The target was a bacterial DinB-like domain-containing protein.

Target sequence: MTPESLVEELRASKEYFDRSSRCLQEEHSKFAPAEGMYTVAQQVAHAAQAVEWCVEGAFRPEGFDMDMEKAHAEVTRVTSLAEARAWMDRAYAKSMERIGSSTMEELQQRLPPGPVMGAVPRAAVVAAICEHTAHHRGALAVYSRLCGLKPPMPYMETEAG

Starting minibinder sequence: MSLFFELLKSPAFRKQAKEAIELLKEGKFDEFEKLGFAKDLKKMIRSLAKNPKSPFSIEMLKEIADLFGGNEELLEAIFKIFGLDYKDFK

The predicted pose of the binder on its target:
């Protein structure tokens, strides 16, 4: 395991997310399967927020940000898929840069004991990000089908149609 | 679902809640307060206290209560340890 291999995991995670969800367009931004569920834009925004939250929490001295109301408001205000995608792009770029500029010694340092991830190596945040992004990628595939779209398989390019 | 709804449901978070409950049941309040879990829980509740009667705050307090088995006496004790008033949330 190296910083470069962790950055590659993040890059692949983002690629799979983008490929699987790219059939959704700005006109789908406010679609939700049922009342009370996140819209398409909010699903992407939530995924983006989680990426930033994980990396920032793993590296900053204060640990993970527990301001629940702020986090809720940040996602629920999002109404544009383009805005949410820009956030997701920035979140992944920042995460890849932070991990890529770290030494393995820094990445092997344990997080303080706590409720989010416990006393695991800082590097474990990458697996958490990738798993969570995949979870929401799966939700967006279902959203896409409910919109009458056919989401591409995420792991490789396939021919349209 | 909000990020914190996912967190409160996670196995790691619930495991630490069970450990915290054991300390409280044994009367080990000083040890409870030193837990990272307790410090984070305090921050979460302080955030909700900014808007204690909002639908979001009420929903999240119910999820926090579920961590402690819905035991209101335990919740009142926790709020008292944190220097907060459970009545602010109804």
């Amino acid at each position: 395991m190296t910083p470069e291999s962790l950055v590659e995991e993040l890059r692949a995670s983002k690629e799979y997310f983008d490929r699987s969800s790219r059939c959704l367009q700005e006109e789908h931004s406010k679609f939700a399967p049922a009342e009370g569920m996140y819209t398409v834009a909010q699903q992407v925004a939530h995924a983006a927020q989680a990426v930033e939250w994980c990396v920032e929490g793993a590296f900053r001295p204060e640990g993970f940000d527990m301001d629940m109301e702020k986090a809720h408001a940040e996602v629920t205000r999002v109404t544009s898929l383009a805005e949410a995608r820009a956030w997701m792009d920035r979140a992944y770029a920042k995460s890849m840069e932070r991990i890529g500029s770290s030494t393995m010694e820094e990445l092997q340092q344990r997080l303080p004991p706590g409720p989010v991830m416990g006393a695991v190596p800082r590097a474990a945040v990458v697996a958490a990000i990738c798993e969570h992004t995949a979870h929401h990628r799966g939700a967006l595939a279902v959203y896409s089908r409910l919109c009458g779209l056919k989401p591409p398989m995420p792991y490789m390019e396939t021919e349209a149609g | 679902m909000s990020l914190f709804f996912e967190l409160l449901k996670s196995p790691a978070f619930r495991k630490q809640a069970k450990e915290a409950i054991e300390l409280l049941k044994e009367g080990k309040f000083d040890e409870f307060e030193k837990l990272g879990f307790a410090k984070d829980l305090k921050k979460m509740i302080r955030s909700l206290a900014k808007n204690p009667k909002s639908p979001f705050s009420i929903e999240m307090l119910k999820e926090i209560a579920d961590l402690f088995g819905g035991n209101e006496e335990l919740l009142e004790a926790i709020f008292k340890i944190f220097g907060l008033d459970y009545k602010d949330f109804k």

All structures and effects on binding described here are a model's predictions, plausible estimates rather than measurements.

The first variant, L3E/L48P, ranked far worse than the starting design and could not be placed on the target with confidence. Binder Leu3 had rested on target His46 and Trp53, and binder Leu48 on target Met68. A carboxylate is a poor partner for a tryptophan ring and proline disrupts helices, so either mutation could have been responsible.

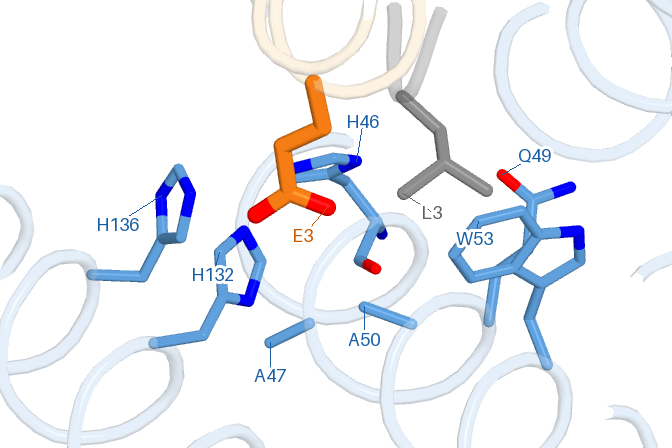
L3E near target His46 and Trp53, with the variant laid onto the earlier pose, the old side chain in gray, the new one in orange and target residues in blue. In every panel, a dashed line is a polar contact in that particular model; the description keeps to bonds found in a majority of the models.

With L7S/Q16E, predicted binding was much weaker, and no reliable pose emerged. Binder Leu7 had lain against target Met66 and Val116, a nonpolar surface that serine would cover poorly. Binder Gln16 had hydrogen-bonded to the backbone of target Gly114, and glutamate lacks its amide donor. The starting design remained the parent.

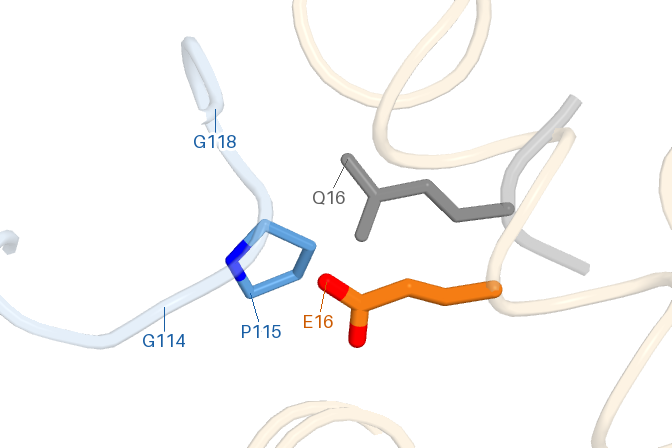
Q16E beside target Gly114 and Pro115.

M1E/F4M/Q16E/F37W ranked better and became the parent. Binder Trp37 settled on target Pro115, which phenylalanine had only grazed, plausibly because the larger ring reached further. Binder Met4 kept only target Met68 of the phenylalanine's partners, and binder Leu3 now reached Met68 too, while binder Leu48 and Met60 left it. Binder Glu1 and Glu16 lost the backbone-mediated hydrogen bonds to target Tyr38 and Gly114, respectively. No single mutation could be credited, but the tolerance of Q16E here pointed to L7S as the likelier cause of the previous loss.

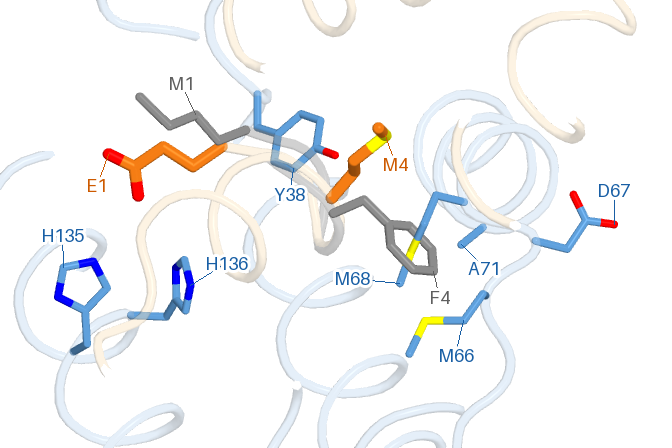
F4M and M1E with target Tyr38, Met66, Asp67 and Met68.

Computed binding went down sharply for M4F/E6N/K43S/F56A, whose pose was uncertain. Binder Glu6 had hydrogen-bonded to target His46, His132 and His136, which the shorter, neutral asparagine would struggle to span. The smaller residues also gave up the packing of binder Lys43 on target Met66 and of binder Phe56 on target Glu69 and His72. Phe4, already present in the starting design, was a less likely culprit.

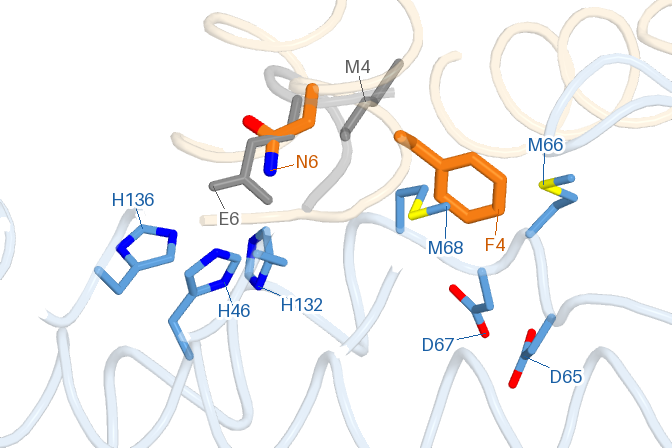
E6N and M4F near target His46, Met68, His132 and His136, with the variant laid onto the earlier pose.

G36A alone was predicted to strengthen binding and was carried forward. Binder Ala36 only brushed target Pro113, Gly114 and Pro115, while elsewhere the backbone of binder Glu1 gained a hydrogen bond to target His46. Such light contact explained little; alanine may instead have steadied the binder's fourth helix, since it favors helices more than glycine does.

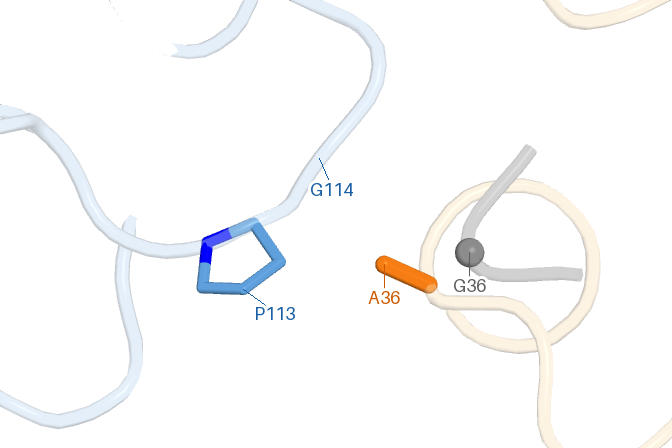
G36A next to target Pro113 and Gly114.

A36S/D40K/S47F/F56A ranked far below this parent, with no dependable binding mode. Binder Ser47 had hydrogen-bonded to target Asp67 and to the backbone of Met68 and Glu69, which a phenyl ring cannot do. The variant also put a long lysine where binder Asp40 had met target Met66 and Pro115, and again removed the ring of binder Phe56, so the cause could not be isolated.

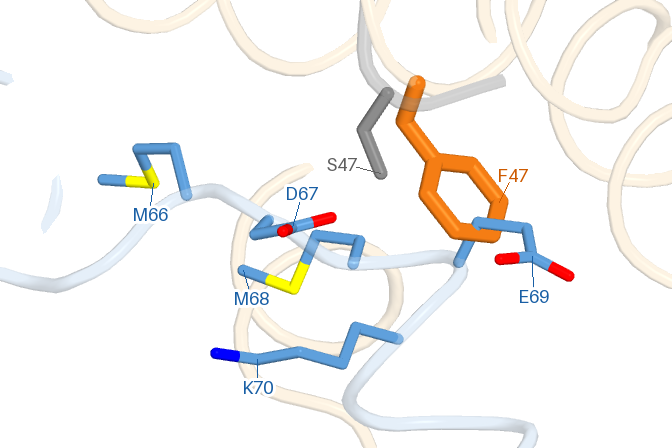
S47F by target Asp67, Met68 and Glu69, with the variant laid onto the earlier pose.

For A12Q/S47R, predicted binding was also far weaker, and the complex was not confidently modelled. Arginine might seem a natural partner for target Asp67 and Glu69, but binder Ser47 sat close to the target backbone, where there was probably little room. Glutamine may also have disturbed the contact of binder Ala12 with target Met117.

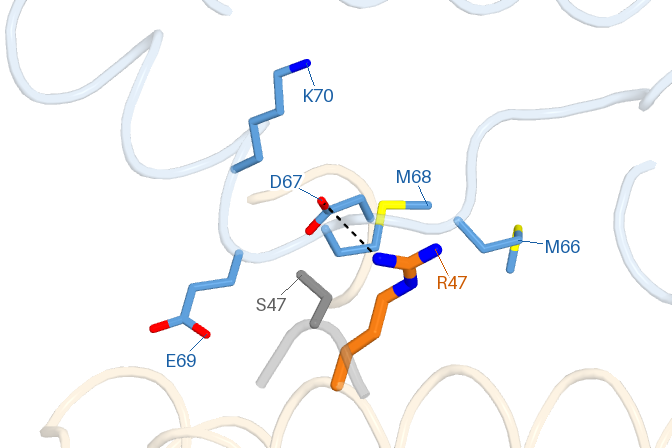
S47R by target Asp67, Met68 and Glu69.

The single mutation S2N was predicted to weaken binding greatly. Serine and asparagine at this binder position both made only glancing contact with target Tyr38, His46 and His72, so the contacts did not account for the result.

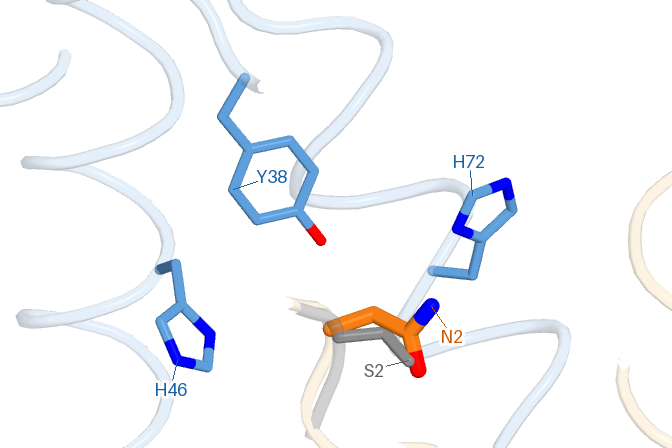
S2N among target Tyr38, His46 and His72.

F13L, likewise on its own, ranked far worse and left the pose in doubt. Binder Phe13, in the second helix, had packed on target Pro115 and shared a backbone hydrogen bond with it. Leucine retains both the backbone and the hydrophobicity, which suggested that the flat aromatic face mattered, as it often does against proline.

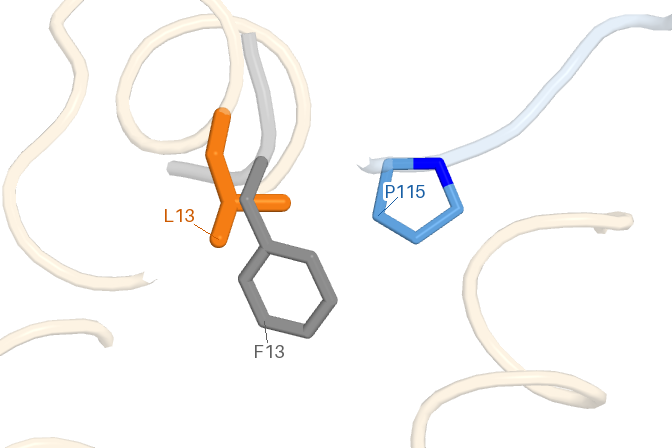
F13L against target Pro115.

Computed binding went down for E1N/E6P/A12E/E16D, and the binder shifted on the target. Binder Pro6 still touched target His132 but made none of the glutamate's histidine hydrogen bonds. Binder Asn1 and Asp16 had no lasting contacts, and binder Glu12 lost the alanine's contact with target Met117. Binder Leu3 left target Trp53 and Met68, and binder Met4 also left Met68. New contacts, including a salt bridge from binder Lys9 to target Glu131, apparently did not compensate.

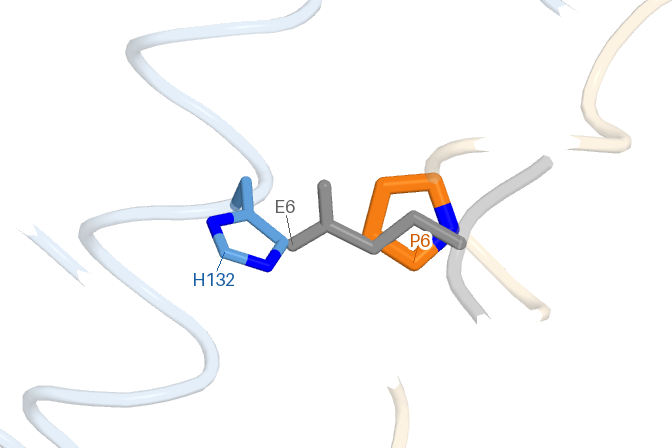
E6P beside target His132, with the old binder laid onto the new pose.

L3F/M4F/L48I/L75M ranked much worse, and its placement was unreliable. Binder Leu3 had fitted among target His46, Trp53 and Met68, with binder Met4 alongside on Met68, and adjacent phenyl rings may have overfilled this space. Binder Leu48 and Leu75 had made little or no target contact, although changing them could have affected the fold.

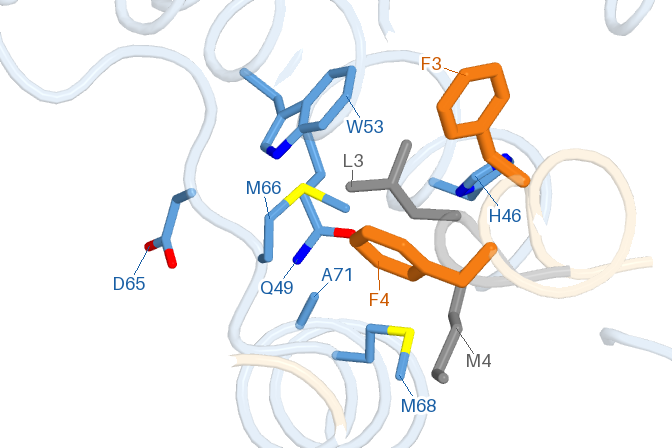
L3F and M4F near target His46, Trp53 and Met68.

E1S/S10M/D40M/F56N was predicted to weaken binding severely and gave no trustworthy pose. Binder Phe56, in the fifth helix, had covered target Met68, Glu69 and His72, which a small polar amide would do poorly. The methionines at binder positions 10 and 40 also added bulk near target Pro115, leaving several possible causes.

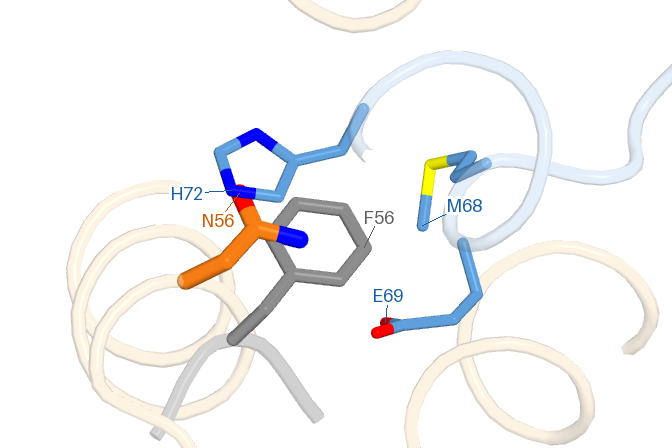
F56N near target Met68, Glu69 and His72.

Predicted binding was far weaker for S2Y/L3M/L7M/F56N too, again without a credible pose. Methionine kept binder positions 3 and 7 hydrophobic but lacked the branched shape that leucine had presented to target Trp53 and Val116, respectively. Its effect could not be separated from the loss of binder Phe56 or the bulky tyrosine at position 2.

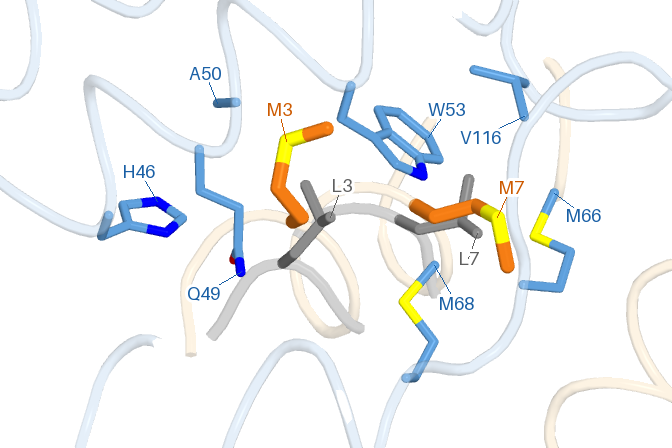
L3M and L7M near target Trp53, Met66 and Val116, with the variant laid onto the earlier pose.

E1K/S47E ranked far below the parent and was not docked convincingly. Binder Glu1 had bonded to target His46 through its backbone, which lysine could in principle preserve. Replacing binder Ser47 was the more likely problem, since it brought a longer, negative side chain up to target Asp67 and Glu69.

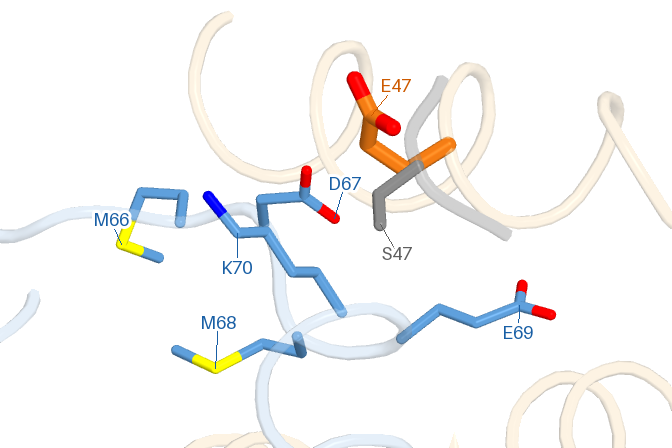
S47E by target Asp67, Met68 and Glu69.

With E1M/D40A, computed binding went up, and this variant became the parent. The restored binder Met1 kept the backbone hydrogen bond to target His46. Binder Ala40 stayed on target Met66 while giving up Pro115, and binder Asn51 gained contact with target Glu69. Removing a charge from a nonpolar surface may have helped, although neither mutation was tested alone.

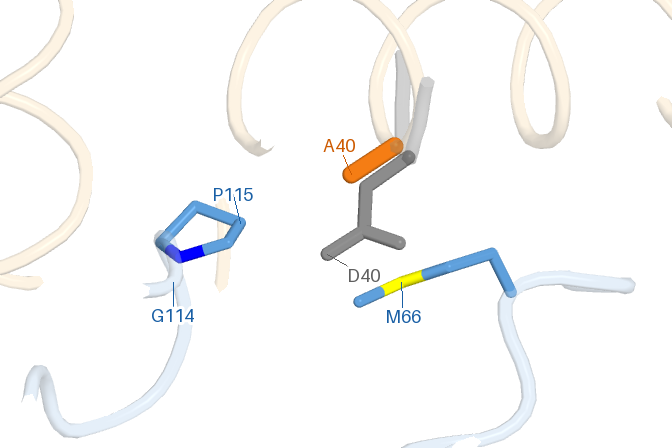
D40A near target Met66, Gly114 and Pro115.

L7F ranked far worse than this parent, and the pose moved. Binder Phe7 kept target Val116 but exchanged Met66 for Ala128. Binder Leu3 slid from target Met68 toward Ala50, and binder Met4 picked up target Met66. The ring was presumably too large for the space that leucine had filled.

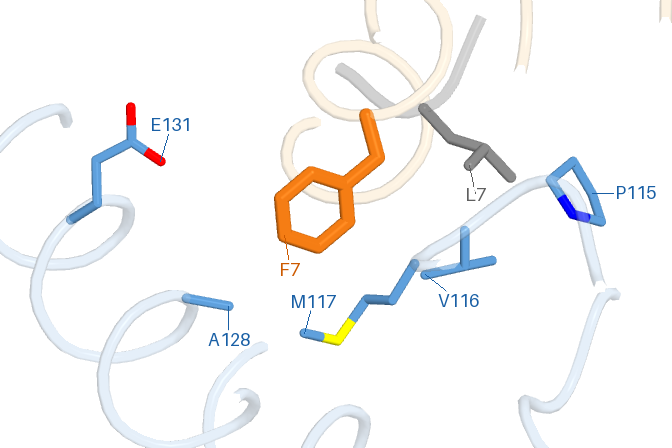
L7F near target Val116 and Ala128, with the old binder laid onto the new pose.

The best design overall was therefore the E1M/D40A variant, which differed from the start by F4M/Q16E/G36A/F37W/D40A. It ranked far better than the starting design, and its interface was predicted with confidence.

Final sequence: MSLMFELLKSPAFRKEAKEAIELLKEGKFDEFEKLAWAKALKKMIRSLAKNPKSPFSIEMLKEIADLFGGNEELLEAIFKIFGLDYKDFK

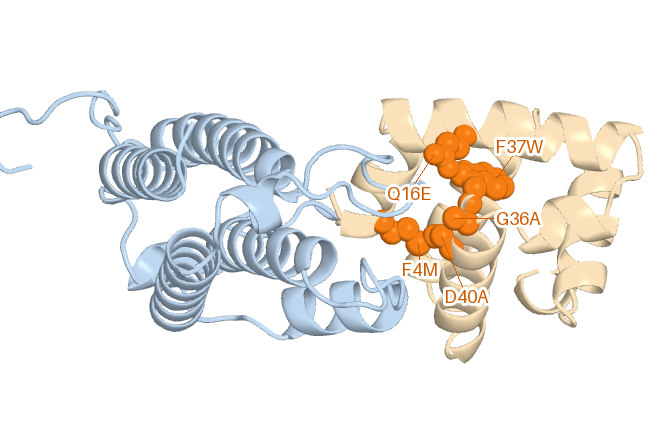
The final complex, with the target in pale blue, the binder in pale orange and side chains that differ from the start as orange spheres.

Taken together, the predictions favored a binder whose first helix offered closely fitting hydrophobic residues and a well-placed carboxylate: Leu3 on target His46, Trp53 and Met68, Met4 on Met68, Leu7 on Met66 and Val116, and Glu6 among His46, His132 and His136. Target Pro115 was best matched by aromatic rings, from binder Phe13 and probably Trp37. Along the fourth helix, the preferred design had alanine at positions 36 and 40, Lys43 and Met44 against target Met66, a small hydrogen-bonding Ser47 at target Asp67 to Glu69, and Lys50 in a salt bridge with Asp67. Binder Phe56 completed the surface over target Met68, Glu69 and His72.

The clearest changes to avoid, each predicted to be very costly alone, were phenylalanine at binder position 7, leucine at 13 and asparagine at 2. The predictions also disfavored bulky or charged residues at 47, small ones at 56, long ones at 40, and replacement of Leu3 or Glu6, although that evidence came only from combined mutations.